Mutating a nanobody against a nuclear transport factor 2 family protein

The target is a nuclear transport factor 2 family protein from Actinomycetes: MTPTEPTVRALVDAINAGDRDGFVARLAEDVTMSDDGSDHDPNEWIDREIFGSNGRMAVLSETDGGRGLVARFRNDAWGEMRTRWHFTVEDGKVRHFETGQA

The starting nanobody, numbered sequentially like the target rather than by an antibody scheme: QVQLQESGGGLVQAGGSLRLSCAASGSDFSTKIMGWYRQAPGKEREFVAAINPRSDTKYADSVKGRFTISRDNAKNTVYLQMNSLKPEDTAVYYCAVKKGLYMPPDYWGQGTQVTVSS

Computed backbone of the complex, before any changes:
């Protein structure tokens, strides 16, 4: 499905297009993120898990006006995963996002 | 078909260490996500650790900082180094091949008993 929140929609489209610059354009300068409750550097993380490992995402459901997702995510490192995501969106930019096991 | 054989289990005092090994045969080991699970008596089998082909790792919260998963692709072997063992770590430990980090394993080993005495 297509996410209702426009910023999150742009991020999912960027993932599926392999468009790192498009993804980063939607992040606040001081963006933070976590994966399974552990903090990571967002630029290093997206390169390891998405853009450097052919990450792809299929959105299965959404919550919180499209800021929360359940998605089937896959990459070359970890295979296919059922994941949960939440994006804190301010002024069309993501200030924080988190992901992990759904 | 992949076959998995665990070894290295035994009896150890609390605070001690053990190193488990899992030898894999059959399919291409170097491309597999490998995991360790454990099952205590009367409990469900639970995730312990996973390692992917890049040697990135994930751990259950209960073992973080004490257990280390590693792999040796030349020997088709995955390891679990268990330090600072506690009586609650007592279980049968299973090696597994995973299709994805959060998915149930495709294949299981026979298991090796770890017993931690107080």
């Amino acid at each position: 499905m297509t996410p209702t929140e426009p910023t999150v929609r742009a991020l999912v489209d960027a993932i599926n297009a392999g468009d790192r610059d498009g993804f980063v354009a939607r992040l606040a300068e001081d963006v933070t993120m976590s994966d399974d409750g552990s903090d990571h550097d967002p630029n290093e993380w997206i390169d390891r898990e998405i853009f450097g490992s052919n990450g792809r995402m299929a959105v299965l459901s959404e919550t919180d006006g499209g800021r929360g997702l359940v998605a089937r995510f896959r990459n070359d490192a970890w295979g296919e995963m059922r994941t949960r995501w939440h994006f804190t969106v301010e002024d069309g930019k993501v200030r924080h996002f988190e992901t992990g096991q759904a | 078909q992949v076959q998995l054989q665990e070894s290295g289990g035994g009896l150890v005092q609390a605070g001690g260490s053990l190193r488990l090994s899992c030898a894999a045969s059959g399919s291409d080991f170097s491309t597999k996500i490998m995991g360790w699970y454990r099952q205590a008596p009367g409990k469900e089998r639970e995730f312990v650790a996973a390692i992917n082909p890049r040697s990135d790792t994930k751990y259950a919260d209960s073992v973080k900082g004490r257990f280390t998963i590693s792999r040796d692709n030349a020997k088709n072997t995955v390891y679990l180094q268990m330090n600072s063992l506690k009586p609650e770590d007592t279980a049968v430990y299973y090696c597994a091949v995973k299709k994805g980090l959060y998915m149930p394993p495709d294949y299981w080993g026979q298991g090796t008993q770890v017993t931690v005495s107080s």

All structures and binding effects described here are computed predictions, and none has been measured.

1. What does K32N/D56T/G100A do to the starting nanobody, our first template? D56, in CDR2, forms a salt bridge with the target's R48 and rests against its W78, but also lies near the like charge of its E49. The binder's G100, in CDR3, only grazes target W78 and E80, and K32, in CDR1, has no lasting contact. The variant ranks far lower, and the template stays. The calculation cannot place it on the target with confidence, so there are no new contacts to read. With three mutations made together, none can be singled out as the cause.

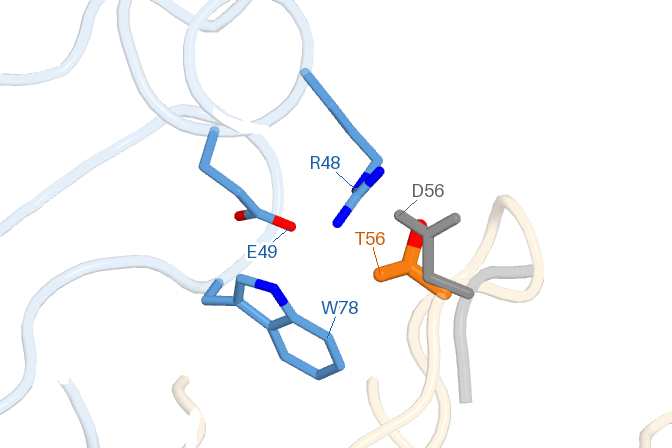
D56T beside target R48, E49 and W78, with the old side chain in gray, the new one in orange and the target's residues in blue. Only one of the repeated predictions is pictured each time, with dashes for its possible hydrogen bonds; a bond that most other predictions lack is treated as absent in the text.

2. How does R54A fare on its own? This CDR2 arginine makes a salt bridge with target E49, hydrogen-bonds to the backbone of R48 and lies against R48 and A77, at the price of sitting near R48's positive charge. The predicted effect is strongly negative, and no reliable binding mode emerges. Alanine can neither reach as far nor supply the polar groups, so in this template the arginine probably helps hold CDR2 against the target helix that carries R48 and E49.

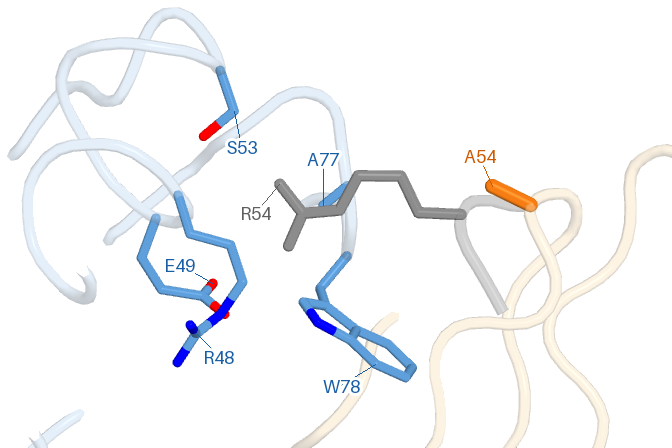
R54A with target R48, E49, S53, A77 and W78.

3. What happens with D56T/K98L/G100A? Two of these mutations return from step 1, replacing the aspartate paired with target R48 and the glycine that grazes W78 and E80. The third replaces K98, a CDR3 residue with no persistent target contact. The calculation favors this variant, and it becomes the template. T56 still lies against W78, giving up the salt bridge but also the repulsion from E49, while A100 now meets target G79. L98 makes no steady contact. The binder's R54 loses its bonds to E49 and the R48 backbone, along with its closeness to R48's charge.

A charged patch has thus given way to a more neutral fit, which may suit a surface where opposite charges sit side by side. No single mutation can claim the gain. The contrast with step 1 suggests that K32N hurts, K98L helps, or both, for reasons the contacts do not show.

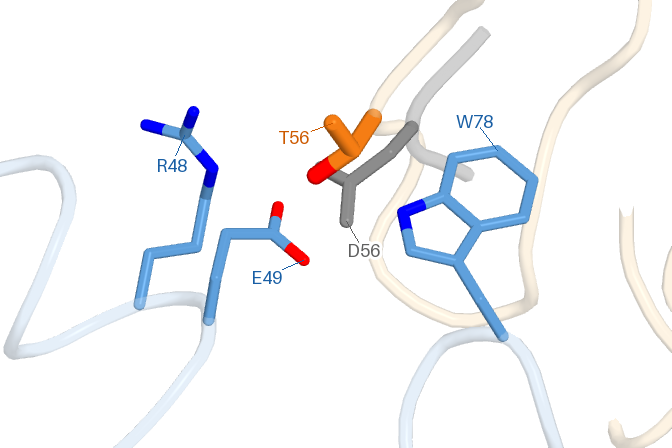
D56T with target R48, E49 and W78.

4. Where does N52F/R54H/L101A rank? In CDR2, N52 sits against target A77 and W78, and R54 now merely brushes R48, G52, S53 and D76. In CDR3, L101 lies against target W78 and M81, and its backbone hydrogen-bonds to that of W78. The variant ranks far below the template, with no dependable placement. A bulky ring at 52 could crowd the target, and alanine at 101 would remove much of the nonpolar surface facing W78 and M81, but this step cannot separate the three mutations.

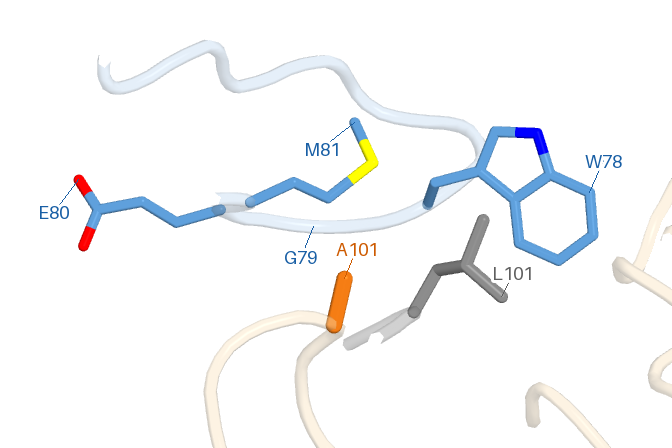
L101A, overlaid on the template's pose, with target W78, G79, E80 and M81.

5. And R54L alone? The arginine it replaces has had only glancing contact with target R48, G52, S53 and D76 since step 3. The predicted effect is positive, and L54 joins the template. The leucine touches target S53 and A77 only lightly, so new contacts hardly explain the gain. One possibility is that an arginine without its salt bridge is a needless charge near R48, which leucine removes while keeping some bulk. Step 2 removed the arginine while it still had its partners, so a residue's worth seems to depend on its neighbors.

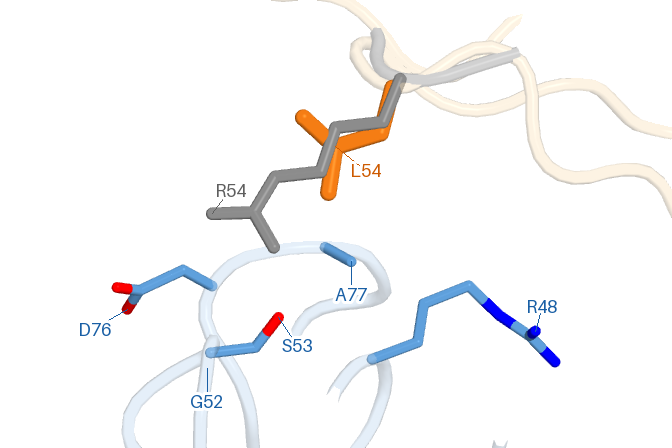
R54L with target R48, G52, S53, D76 and A77.

6. What comes of K58F/L101Y/Y102F? K58, in CDR2, forms salt bridges with target D35 and D36 and lies along W78. L101 contacts target W78 and M81. Y102, next to it in CDR3, hydrogen-bonds to target D36 and the Q101 backbone, and rests on the target's D36, M81, G100 and Q101. The calculation strongly disfavors the combination and finds no convincing complex. Phenylalanine offers neither the lysine's charge nor the tyrosine's hydroxyl, so D36 would lose polar partners, and a ring at 101 may fit poorly. Any of these could be responsible.

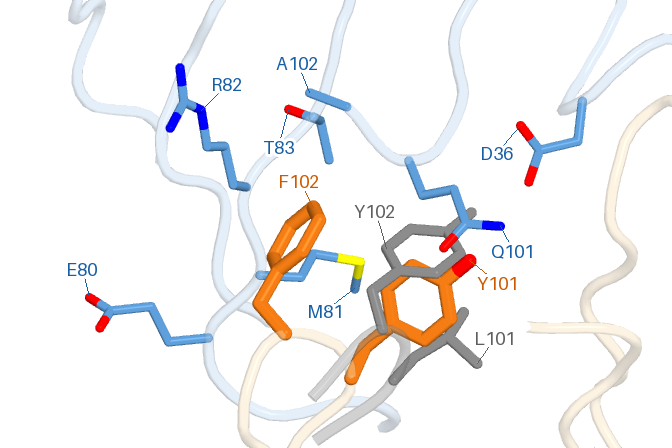
Y102F and L101Y with target D36, E80, M81, R82, T83, Q101 and A102.

7. How does the calculation treat T56H/K99H/A100S? T56 now rests on target R48 and W78. In CDR3, K99 skims target W78 and G79, and A100 sits against G79 and E80. The variant ranks much lower, and its position on the target is uncertain. Histidine may be too large at 56, or serine too polar for the spot that alanine fills, though neither is tested alone.

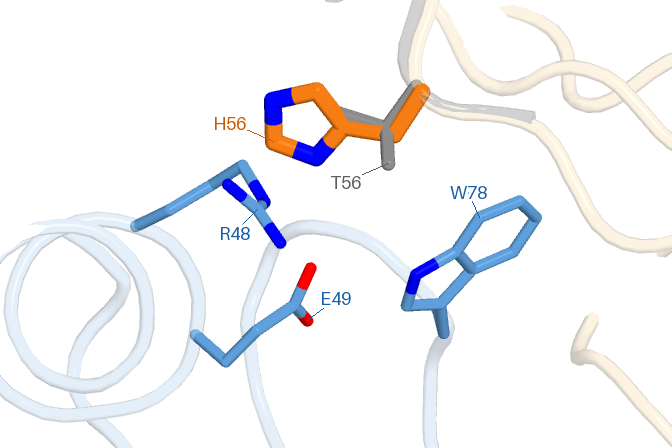
T56H with target R48, E49 and W78.

8. What about the conservative mutation L101V? The leucine lies against target W78 and M81 and makes the backbone hydrogen bond to W78. The predicted effect is large and negative, leaving no trustworthy model of the complex. Valine is just as nonpolar but is shorter and branches next to the backbone, so it may fall short of M81 or disturb that hydrogen bond. Shape appears to matter here, which is consistent with the variants carrying alanine and tyrosine at this position.

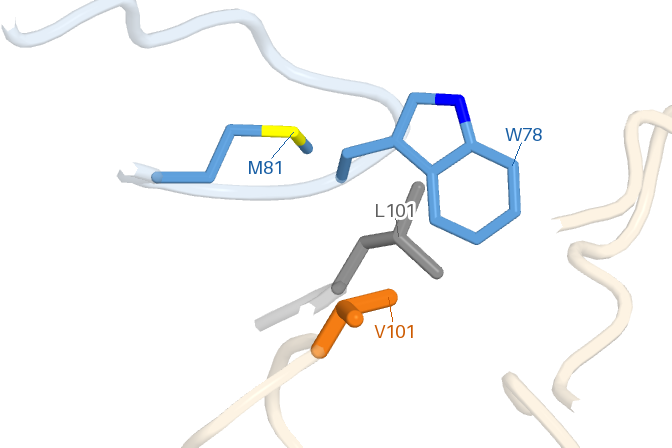
L101V with target W78 and M81.

9. What is the effect of I51D? This isoleucine, at the start of CDR2, has only marginal contact with target W78. The mutation is heavily disfavored, and the nanobody no longer docks with confidence. So faint a contact does not explain the result. In nanobodies this side chain usually points into the domain's core, where a charge would be costly and could unsettle the loop that carries N52, T56 and K58.

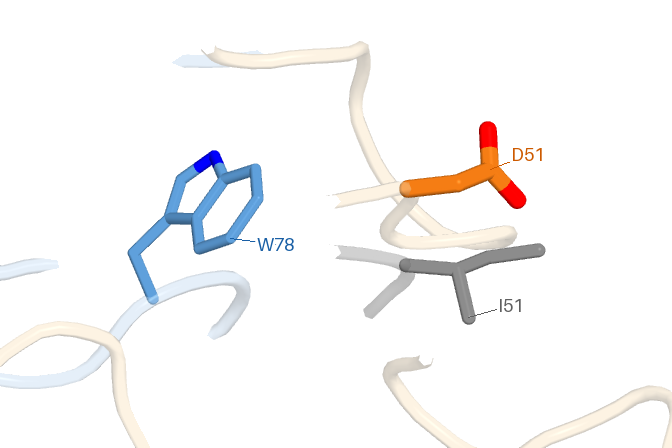
I51D with target W78.

10. How does L54N/T56E/K58H compare with the template? All three positions are in CDR2: L54 lightly touches target S53 and A77, T56 rests on R48 and W78, and K58 pairs with D35 and D36 while lying along W78. The variant ranks far lower, although it does yield a modelled interface. N54 has no steady contact. E56 touches R48 without forming a salt bridge, loses W78 and brings a negative charge close to E49. H58 keeps the W78 contact and hydrogen-bonds to D36, but the salt bridges are gone. The binder's N52 trades its packing against A77 for a hydrogen bond to that residue's backbone. Poorer charge matching is a plausible reason for the drop, though the blame cannot be divided.

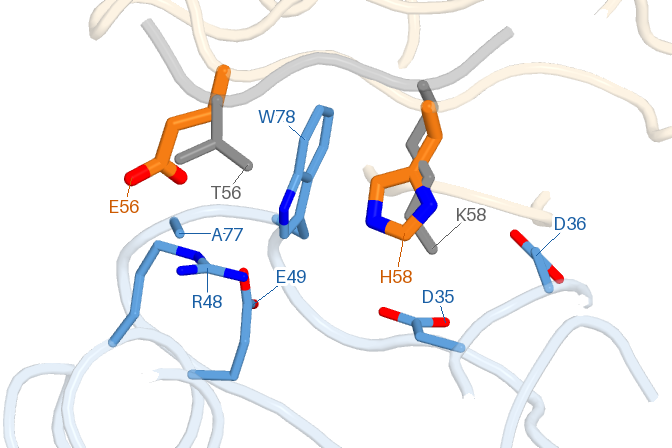
K58H and T56E with target D35, D36, R48, E49, A77 and W78.

11. Does K99S make a difference? This CDR3 lysine only skims target W78 and G79. The ranking is essentially unchanged, and the template keeps K99. Serine makes the same faint contacts, which suggests that neither the length nor the charge of the lysine contributes much to predicted binding.

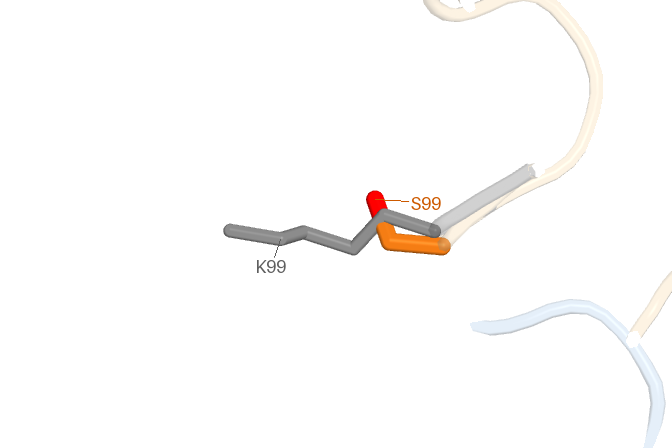
K99S, with no target residue near enough to be drawn.

12. What does M103S do? The CDR3 methionine has just a fleeting contact with target E80. The variant ranks higher and becomes the template. S103 touches E80 just as lightly, and the neighboring Y102 stops pressing against target D36 while keeping its hydrogen bond to it. These contacts do not account for the gain. A small polar residue may simply suit a position beside an acidic side chain better than a long nonpolar one does.

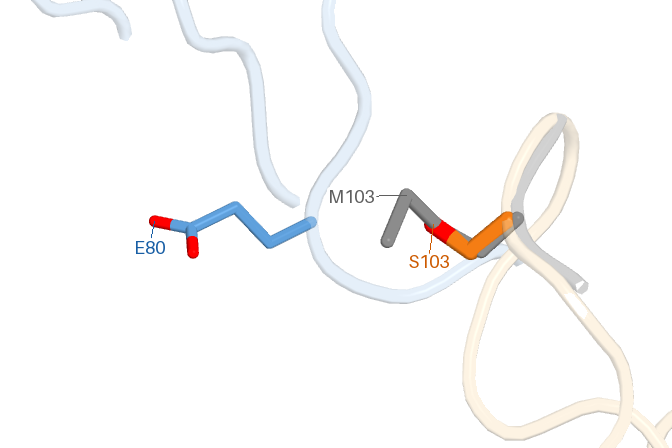
M103S with target E80.

13. Where does N52L land? The asparagine sits against target A77 and W78, and leucine is a nonpolar residue of broadly similar shape. The calculation strongly disfavors it and settles on no clear binding mode. Although both target neighbors are largely nonpolar, the site may be too tight for the slightly larger leucine, or the asparagine's amide may help shape CDR2.

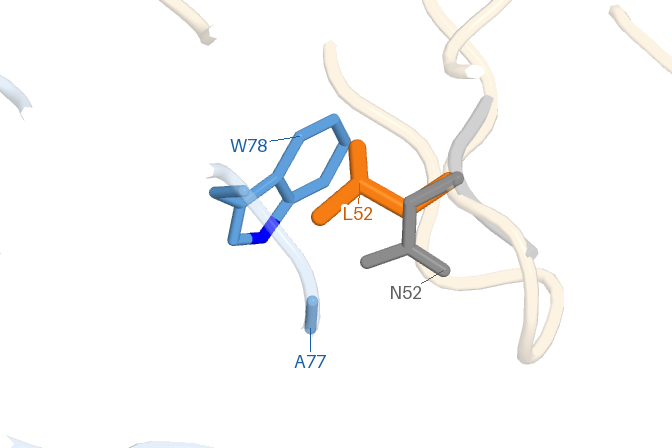
N52L, overlaid on the template's pose, with target A77 and W78.

14. What follows from T57R/K58R/Y102V? T57, in CDR2, hardly reaches target W78, and K58 holds the salt bridges to D35 and D36. Y102 hydrogen-bonds to target D36 and the Q101 backbone and covers the target's M81, G100 and Q101. The predicted effect is sharply negative, with no well-defined complex. Valine lacks both the ring and the hydroxyl of tyrosine, making it a natural suspect. Arginine keeps the charge at 58 but changes its geometry, however, and neither arginine can be cleared.

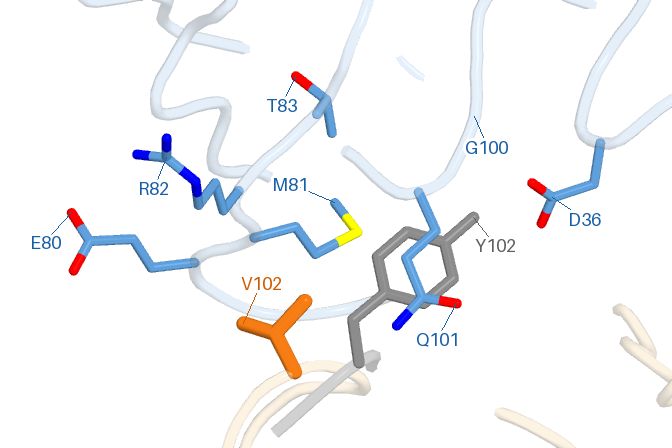
Y102V, overlaid on the template's pose, with target D36, E80, M81, R82, T83, G100 and Q101.

15. How does N52Y perform? It puts an aromatic ring in place of the asparagine that contacts target A77 and W78. The variant falls far below the template and cannot be positioned reliably. A ring might in principle stack with tryptophan, but there is probably no room for one. Together with leucine alone and phenylalanine in combination, this points to a need for a compact, perhaps polar, side chain.

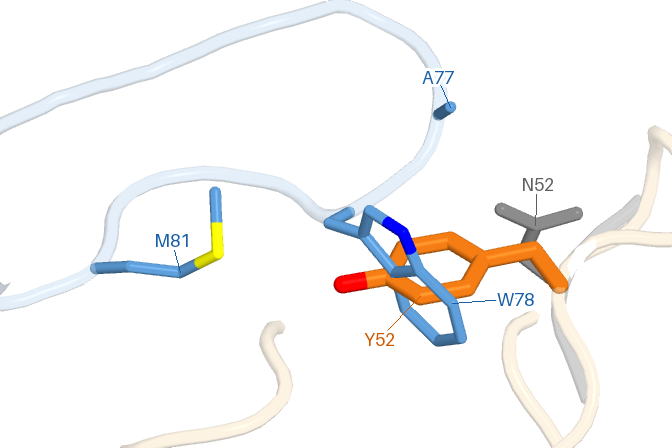
N52Y, overlaid on the template's pose, with target A77, W78 and M81.

16. What is the result of K58N? The lysine lies along target W78 and ends in salt bridges with D35 and D36. The mutation is strongly disfavored, and no credible complex is predicted. Asparagine is short and neutral, so it probably can neither span the tryptophan nor balance the aspartates. Every variant that replaces K58 ranks far lower, and this one isolates the position.

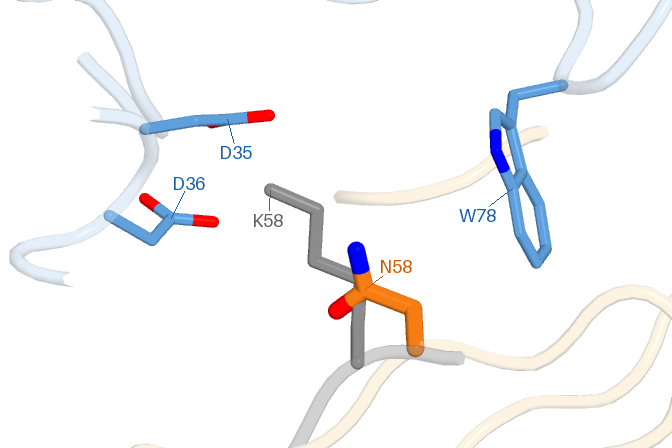
K58N with target D35, D36 and W78.

The best design overall is the template from step 12, which carries R54L/D56T/K98L/G100A/M103S. It ranks far higher than the start, and its interface is predicted with confidence: QVQLQESGGGLVQAGGSLRLSCAASGSDFSTKIMGWYRQAPGKEREFVAAINPLSTTKYADSVKGRFTISRDNAKNTVYLQMNSLKPEDTAVYYCAVLKALYSPPDYWGQGTQVTVSS

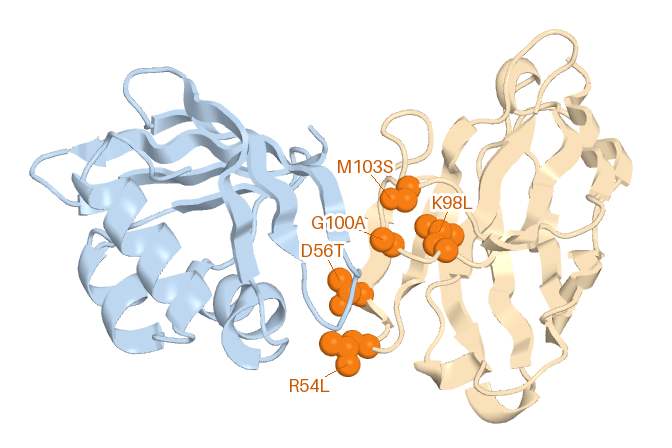
The whole final complex, with the target in pale blue, the binder in pale orange and the side chains that differ from the start as orange spheres.

What does this target want from a binder? The predictions favor a close fit around its loop residue W78, which the binder's I33, A50, N52, T56, K58 and L101 all contact. Within that group, they favor a compact asparagine at 52, a leucine at 101 that also reaches target M81, and a lysine at 58 to pair with target D35 and D36. Target D36 also takes a hydrogen bond from the binder's Y102 and, through its backbone, from framework K64. Tyrosine at 102 and the small, neutral T56 and A100 belong to the favored design, though these positions were only ever changed in combination.

The gains from single mutations come at the rim, with leucine at 54 once the arginine has lost its partners, and serine at 103. Position 99 tolerates serine. The predictions argue against larger nonpolar or aromatic residues at 52, a shorter side chain at 101, loss of the lysine at 58 and an acidic residue at 51. More tentatively, they discourage placing a negative charge near target E49.